# Substitutions in a minibinder against a VOC domain-containing protein

The target is a VOC domain-containing protein.

Target sequence: MSVQIQLVIVPVSDVDRAKDFYTGIGFHADHDASPFENMRYVQLTPPGSACSIAIGHNITEAEPGSLNYILAVVEDVAEARRALVAAGVDATEVADEGWGLFTHFADPDGNKWAYQQLQNYTPADPG

Starting minibinder sequence: MTAEELKEKIRQDPYIEDEDKASLLALVDEGKDSLENIFGAVEYHEDYMSNPPESEYRDHVYRNARFFFRLMIKYLAKQ

Structure prediction before any mutation:
């Protein structure tokens, strides 16, 4: 049996602000729908990811900013951090945390993210 | 459109899974939501399933469209 994470709802308080944040850091806005007056659904996908996120209004009961945290793998975390900083994101200096290089940041509601670069000590790259 | 016309549209919809059809038919019968809102959800789902945006992200839209549809059903059930 295989399990794949397909979608994570990221709770936000201001959907337009959050959409601008995520598209500003390179996520693709796949879908932006308001089927009812008090409901909005925005699906966003990082380039090359099989997993998407959804932000919106009335799509979750979780508190805005409550995710702590989502970890994503990037090919080059220093380059990714430079892009985050260029987009105005307060991303931590790249740190070697034993199993990879990391930068941490948060969206405008405080939902926390980390980007990790693997340093050839994963089983998937035995040489 | 009448309740029976909407129910027949739901029954014949090629994109809605049987479990979701049952949920929508129950919502029509309960009378809690306007027929217009239920029809709107059905049309939203049909539009996305039949005419998705052209992009490399089309598969992501398809995979998550049924999840979004169930969020709409859940919203309608709370009215």
């Amino acid at each position: 049996m295989s399990v794949q994470i397909q979608l994570v709802i990221v709770p936000v308080s201001d959907v337009d602000r959050a959409k601008d944040f995520y598209t500003g850091i390179g996520f693709h806005a796949d879908h932006d729908a308001s089927p009812f007056e008090n409901m909005r659904y925005v699906q966003l996908t990082p380039p090359g990811s099989a997993c998407s996120i959804a932000i919106g209004h009335n799509i979750t009961e979780a508190e805005p900013g409550s995710l702590n945290y989502i970890l994503a793998v990037v090919e080059d975390v220093a380059e990714a951090r430079r892009a985050l900083v260029a987009a105005g994101v307060d991303a931590t200096e790249v740190a070697d945390e034993g199993w990879g290089l990391f930068t941490h940041f948060a969206d405008p509601d405080g939902n926390k993210w980390a980007y990790q670069q693997l340093q050839n000590y994963t089983p998937a790259d035995p040489g | 459109m009448t309740a029976e016309e909407l129910k027949e549209k739901i029954r014949q919809d090629p994109y809605i899974e049987d479990e979701d059809k049952a949920s929508l038919l129950a919502l029509v019968d309960e009378g809690k939501d306007s027929l217009e809102n239920i029809f709107g959800a059905v049309e939203y789902h049909e539009d996305y399933m039949s005419n998705p945006p052209e992009s490399e992200y089309r598969d992501h839209v398809y995979r998550n469209a049924r999840f979004f549809f169930r969020l709409m059903i859940k919203y309608l059930a709370k009215q």

All structures and changes in binding described here come from prediction, not from measurement.

## Tyr48Trp and Phe68Lys

With Tyr48Trp in helix 3 and Phe68Lys in helix 4, the design scores about level with the starting sequence, which remains the reference. Trp48 still lies against target His31 but lacks the tyrosine's hydrogen bond to it. Lys68 retains the phenylalanine's contacts with target His31 and Tyr41 and gives up Ala33, Pro35 and Met39. The contacts do not explain why these losses are tolerated.

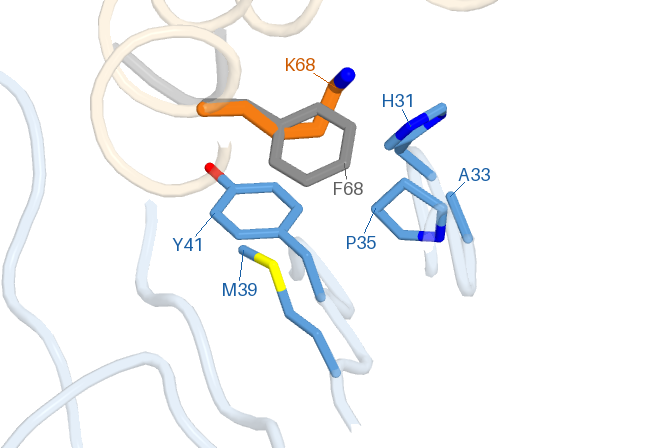
Phe68Lys beside target His31, Ala33, Pro35, Met39 and Tyr41, with the old side chain in gray, the new in orange and target residues in blue. Throughout, dashed lines are the polar contacts of just the one model drawn; a bond that most other predictions lack is treated as absent in the text.

## Met72Leu

Met72Leu, in helix 4, is expected to reduce affinity. Leucine touches the same target residues as methionine (Pro35, Phe36 and Met39), but binder Ala41, Phe68 and Tyr75 lose contact with target Phe36, Met39 and Asn58, respectively. Its different shape may unsettle the surrounding packing.

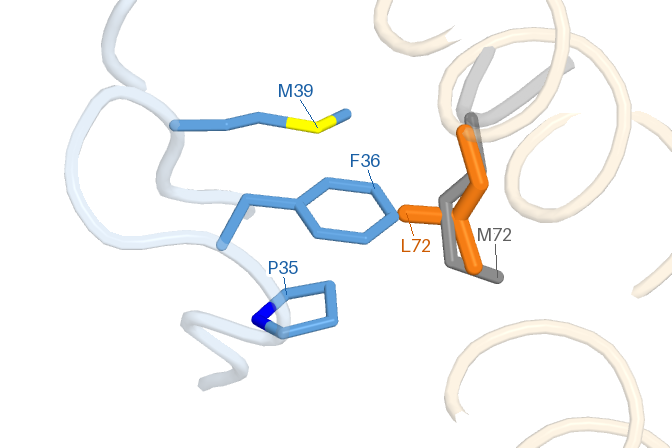
Met72Leu with target Pro35, Phe36 and Met39.

## Met72Ala and Leu76Ala

The design combining Met72Ala and Leu76Ala in helix 4 is expected to be a weaker binder. In the reference, Met72 covers target Pro35, Phe36 and Met39, and Leu76 also meets Phe36. Alanines would probably leave this hydrophobic patch less buried, although the new complex cannot be modelled reliably.

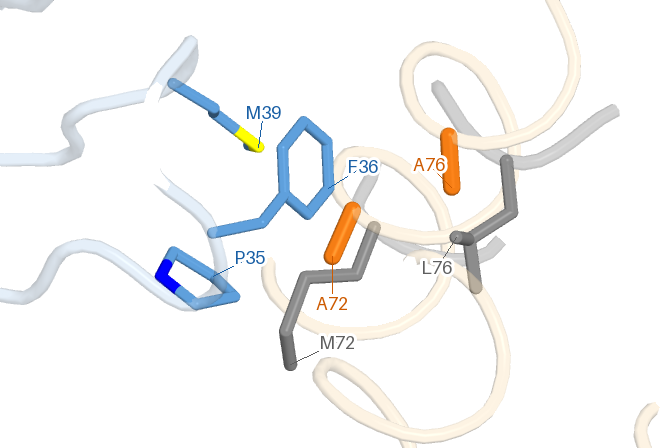
Met72Ala and Leu76Ala near target Pro35, Phe36 and Met39.

## Gly40His

Gly40His, in helix 3, is expected to enhance affinity. Glycine makes no lasting contact, whereas histidine hydrogen-bonds to the backbone of target Pro35 and rests against Pro35 and Phe36. This hold on the target loop appears to outweigh the loss of Phe36 contacts from binder Asn37 and Ala41. The design becomes the reference.

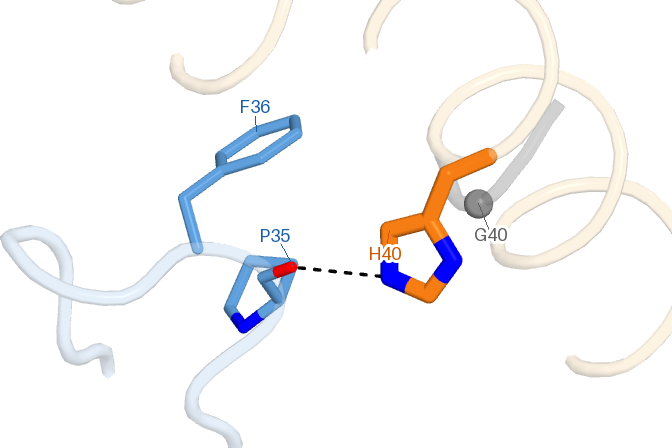
Gly40His with target Pro35 and Phe36.

## His40Gly and Tyr57His

Pairing the reversion His40Gly with the loop substitution Tyr57His gives a design that scores below the reference. Position 40 releases target Pro35 and Phe36, and position 57 exchanges target His28, Asp30 and Thr45 for Ser49 and Ala50. Binder His60 also loses its hydrogen bonds to target Gln43 and Ser49. The reversion alone could account for the decline, so the effect of His57 is uncertain.

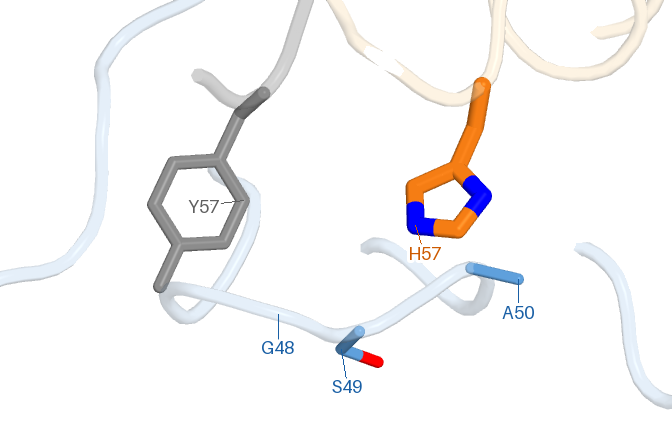
Tyr57His near target Gly48, Ser49 and Ala50, with the old binder superimposed on the new pose.

## His60Tyr

His60Tyr, in helix 4, is expected to leave affinity about unchanged. Tyrosine keeps the contact with target Thr45 and the hydrogen bond from its own backbone to target Gln43. It drops the histidine's interactions with target Ser49 and Ala50, which suggests that these are dispensable here. The reference keeps His60.

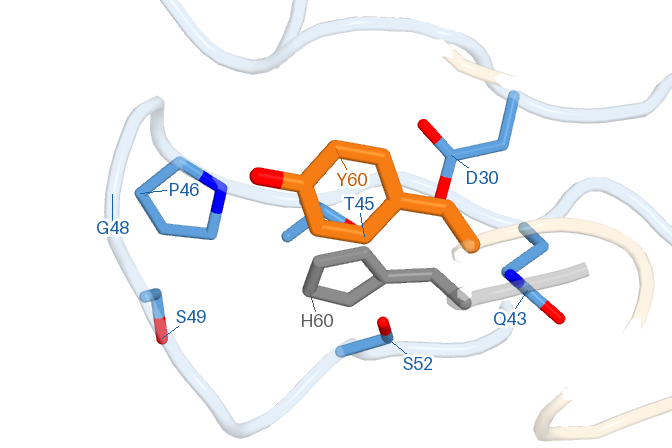
His60Tyr among target residues including Gln43, Thr45 and Ser49.

## Tyr48Gln and Tyr75Leu

Together, Tyr48Gln in helix 3 and Tyr75Leu in helix 4 are expected to reduce affinity sharply. Gln48 touches target His31 without the former hydrogen bond. Leu75 keeps target Phe36, Met39 and Asn58 but no longer reaches Asn38, and binder His40 loses its bond to target Pro35 and its contact with Phe36. The removal of either aromatic ring could be responsible.

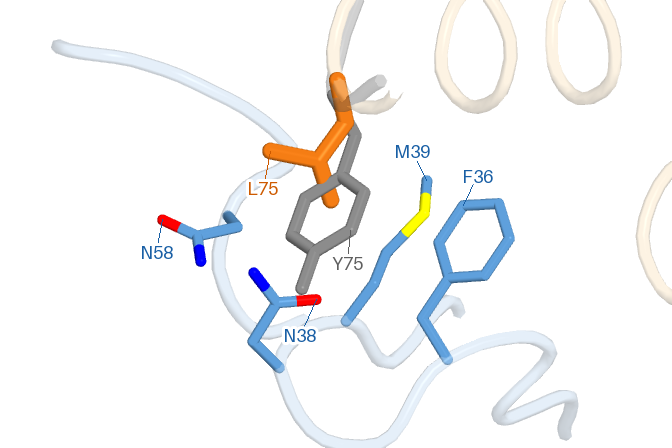
Tyr75Leu with target Phe36, Asn38, Met39 and Asn58.

## Arg63Leu and Tyr75Glu

The helix 4 pair Arg63Leu and Tyr75Glu scores below the reference. Leu63 stays against target Gln6, but the hydrogen bonds from this position to Gln6 and the Ala50 backbone disappear. Glu75 hydrogen-bonds to target Asn38 and Asn58 and still touches Phe36 and Met39, while binder Phe68 and Met72 separate from target Met39. The new polar contacts apparently do not offset the losses.

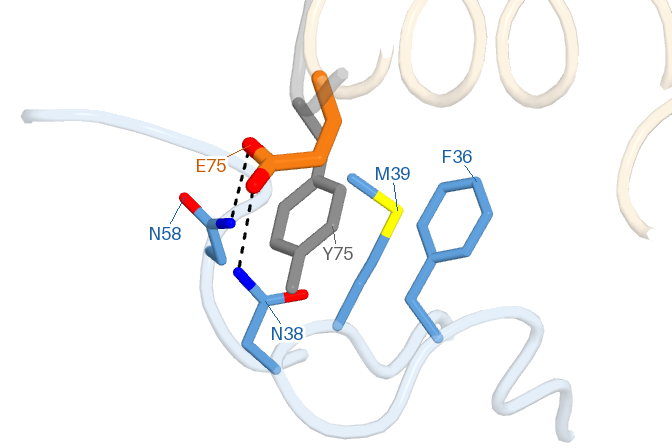
Tyr75Glu with target Phe36, Asn38, Met39 and Asn58.

## Asn64His and Tyr75Ile

With Asn64His and Tyr75Ile, both in helix 4, the design is expected to be a much weaker binder. Asn64 hydrogen-bonds to target Gln6 and Gln43 and touches Leu7; histidine bonds to target Ser52 instead and leaves Leu7. Ile75 retains target Phe36 and Met39 but not Asn38 or Asn58. A compact amide may suit the glutamines better than a ring does, though the substitutions cannot be assessed separately.

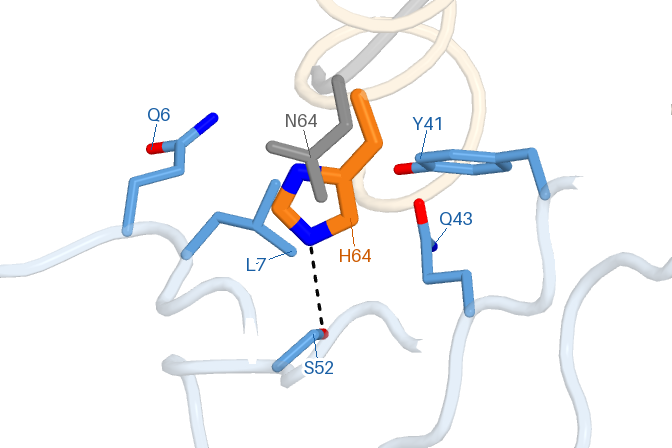
Asn64His with target Gln6, Leu7, Tyr41, Gln43 and Ser52.

## Ser23Asp

Ser23Asp, in helix 2, scores on a par with the reference and is not carried forward. Neither side chain engages the target consistently, which fits a neutral result. Elsewhere, target Phe36 trades its contact with binder His40 for one with binder Asn37.

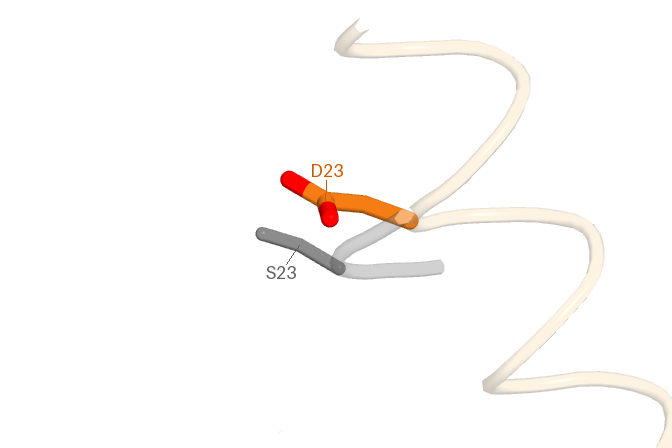
Ser23Asp, with no target residue near enough to be drawn.

## Glu56Pro and Met72Val

The design carrying Glu56Pro in the loop and Met72Val in helix 4 is expected to be a stronger binder. Pro56 meets target His28, where glutamate had no stable contact, and may also stiffen the loop. Val72 keeps only target Met39, while binder Asn37 and Ala41 regain target Phe36 and binder Tyr44 adds packing against target Ser34. The smaller valine might let helix 3 settle closer, but neither substitution is tested alone. Both enter the reference.

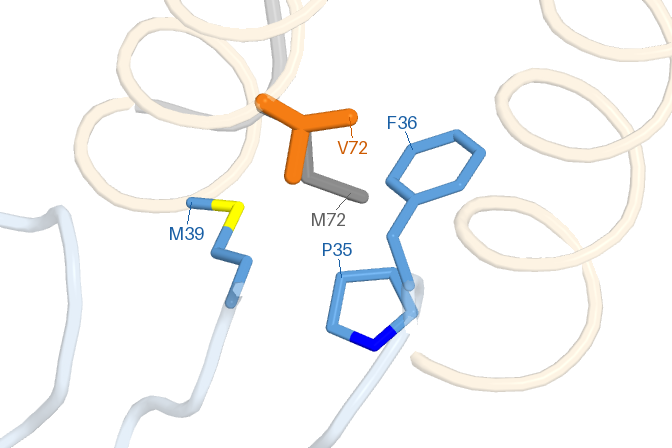
Met72Val with target Pro35, Phe36 and Met39.

## Asp47Leu and Val72Met

Asp47Leu in helix 3, combined with the reversion Val72Met, scores far below the reference. Methionine recovers target Pro35 and Phe36, yet binder Ala41 loses target Phe36, and binder Tyr44 loses both its packing and its hydrogen bond at target Ser34. Position 47 has no persistent target contact in either form. Crowding by methionine and an indirect effect of Leu47 on helix 3 are both possible.

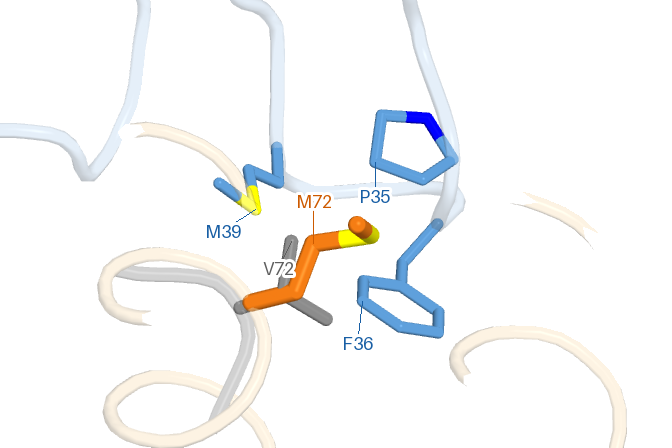
Val72Met with target Pro35, Phe36 and Met39.

## Tyr75Ala

On its own, Tyr75Ala in helix 4 is expected to reduce affinity greatly. Tyrosine spans target Phe36, Asn38, Met39 and Asn58, of which alanine reaches only Phe36. Binder His40 and Ala41 also part from target Phe36, and His40 loses its bond to target Pro35. The large ring thus seems both to bridge the target loops and to support neighbouring contacts.

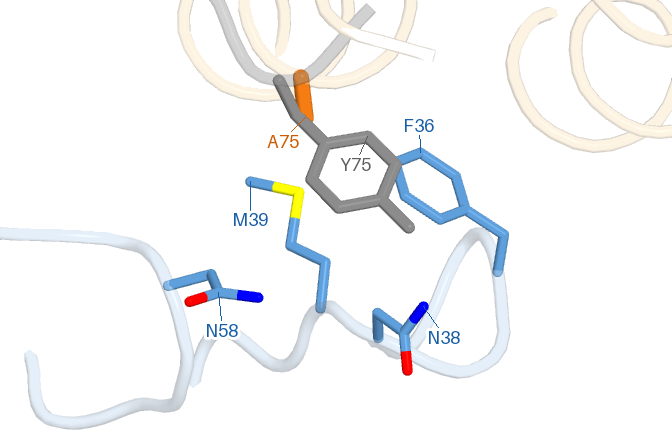
Tyr75Ala with target Phe36, Asn38, Met39 and Asn58.

## Glu43Leu and Ser55Gly

Glu43Leu in helix 3 and Ser55Gly in the loop are jointly expected to enhance affinity. The contacts offer no clear reason: position 43 makes no steady contact before or after, and glycine merely removes the serine's glancing approach to target His28 and Asp30. Glycine might ease the turn before binder Pro56, but this is conjecture. Both substitutions pass into the reference.

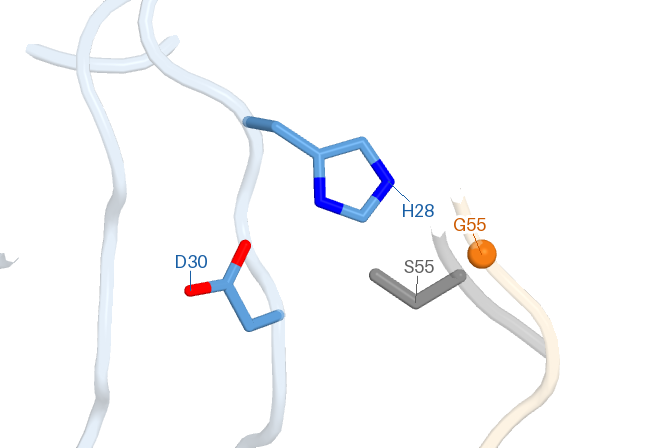
Ser55Gly with target His28 and Asp30.

## Phe68Met and Leu71Trp

Introducing Phe68Met and Leu71Trp into helix 4 is expected to give a much weaker binder. Met68 holds target Tyr41 but loses Ala33, Pro35 and Met39. Trp71 keeps target Ile59 and exchanges Tyr41 for Ile9 and Thr60. Both replacements are hydrophobic, so shape probably matters at this surface as well as nonpolar character.

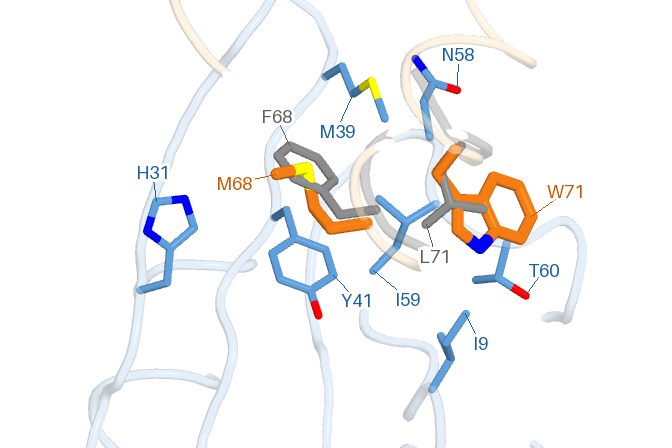
Phe68Met and Leu71Trp among target residues including Ile9, Met39, Tyr41, Ile59 and Thr60.

## Tyr44Asn and Tyr75His

A design with Tyr44Asn in helix 3 and Tyr75His in helix 4 scores far below the reference. Its placement on the target is too uncertain to assign contacts. In the reference, Tyr44 lies along target Ala33, Ser34 and Pro35 and bonds to the Ser34 backbone, while Tyr75 covers target Phe36, Asn38, Met39 and Asn58. Smaller, more polar side chains plausibly cover this surface less well.

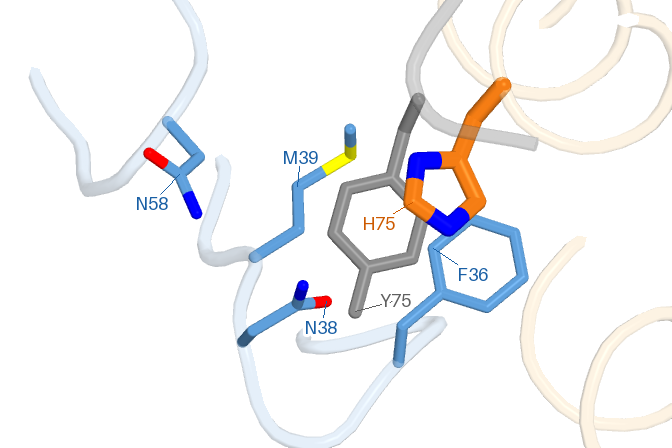
Tyr75His with target Phe36, Asn38, Met39 and Asn58.

## Phe67Tyr and Leu71Ile

Phe67Tyr and Leu71Ile, both in helix 4, are expected to reduce affinity substantially. In the reference, Phe67 sits on target Leu7 and Ile9, and Leu71 on target Tyr41 and Ile59. A hydroxyl may be costly against those aliphatic side chains, and β-branched isoleucine may fit the helix less well. No dependable model of the complex emerges to distinguish these explanations.

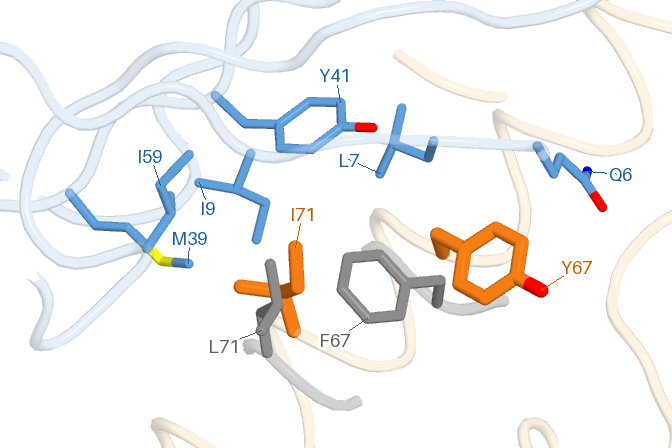
Phe67Tyr and Leu71Ile among target residues including Leu7, Ile9, Tyr41 and Ile59.

## Ala41Lys and Leu71Met

With Ala41Lys in helix 3 and Leu71Met in helix 4, the design is expected to be a far weaker binder. Its binding geometry is unresolved, so only the old contacts offer guidance. A long, charged lysine may not fit where alanine meets target Phe36, and methionine may reproduce the leucine's fit to target Tyr41 and Ile59 poorly.

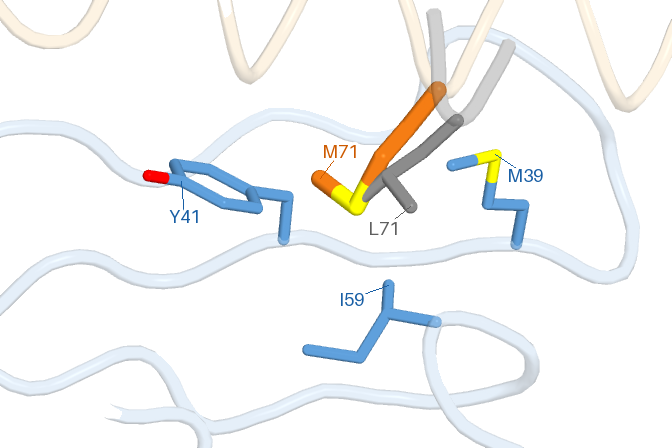
Leu71Met with target Met39, Tyr41 and Ile59.

## Phe68Leu

The single helix 4 substitution Phe68Leu scores far below the reference. Leucine retains target Tyr41 but loses Ala33, Pro35 and Met39, suggesting that it is too short to fill the site. Lys68 gave up the same contacts with little effect, however. That design retained a contact from position 68 to target His31, included Trp48 and had a different background, so an aromatic ring may not be required in every context.

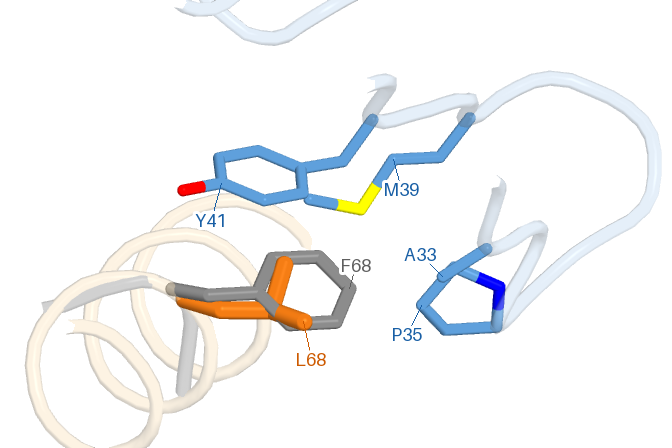
Phe68Leu with target Ala33, Pro35, Met39 and Tyr41.

## Gly40His, Glu43Leu, Ser55Gly, Glu56Pro and Met72Val together

The highest-ranked design carries these five substitutions. It scores far above the starting sequence, and its interface is predicted with confidence.

Final sequence: MTAEELKEKIRQDPYIEDEDKASLLALVDEGKDSLENIFHAVLYHEDYMSNPPEGPYRDHVYRNARFFFRLVIKYLAKQ

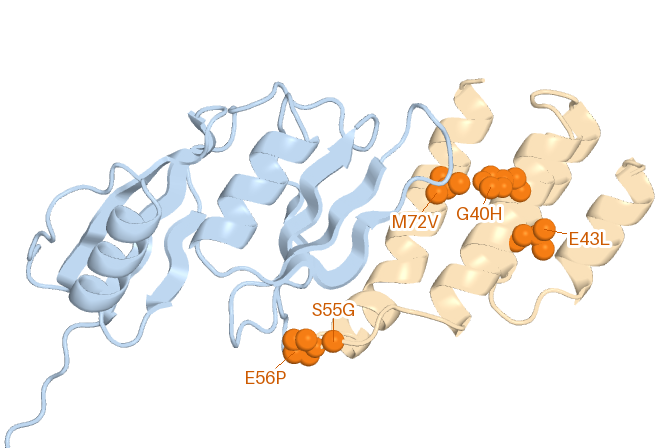
The whole final complex, with the target in pale blue, the binder in pale orange and side chains that differ from the start as orange spheres.

## What the predictions favor

The predictions favor a binder that encloses the target segment from Ala33 to Met39 with helices 3 and 4. Single substitutions give the clearest support to binder His40, which bonds to the target backbone, and to the broad rings of Tyr75 and, in the final background, Phe68. Evidence from paired substitutions also favors keeping Tyr44 and a small Ala41. At position 72, valine is favored in the company of Pro56, whereas leucine scores below methionine.

On the adjoining target surface, the preferred binder residues are nonpolar Phe67 against Leu7 and Ile9, Leu71 against Tyr41 and Ile59, and the hydrogen-bonding amide of Asn64 against Gln6 and Gln43. Binder Gly55 and Pro56 in the loop, and Leu43 in helix 3, accompany predicted gains. All of these preferences rest on paired changes.

Binder positions 23 and 60 tolerate the substitutions tried without predicted benefit. The changes to avoid are shortening Tyr75, replacing Phe68 with leucine, and reducing positions 72 and 76 together to alanine. Even conservative hydrophobic exchanges along helix 4 deserve caution, since several designs containing them are expected to be much weaker binders.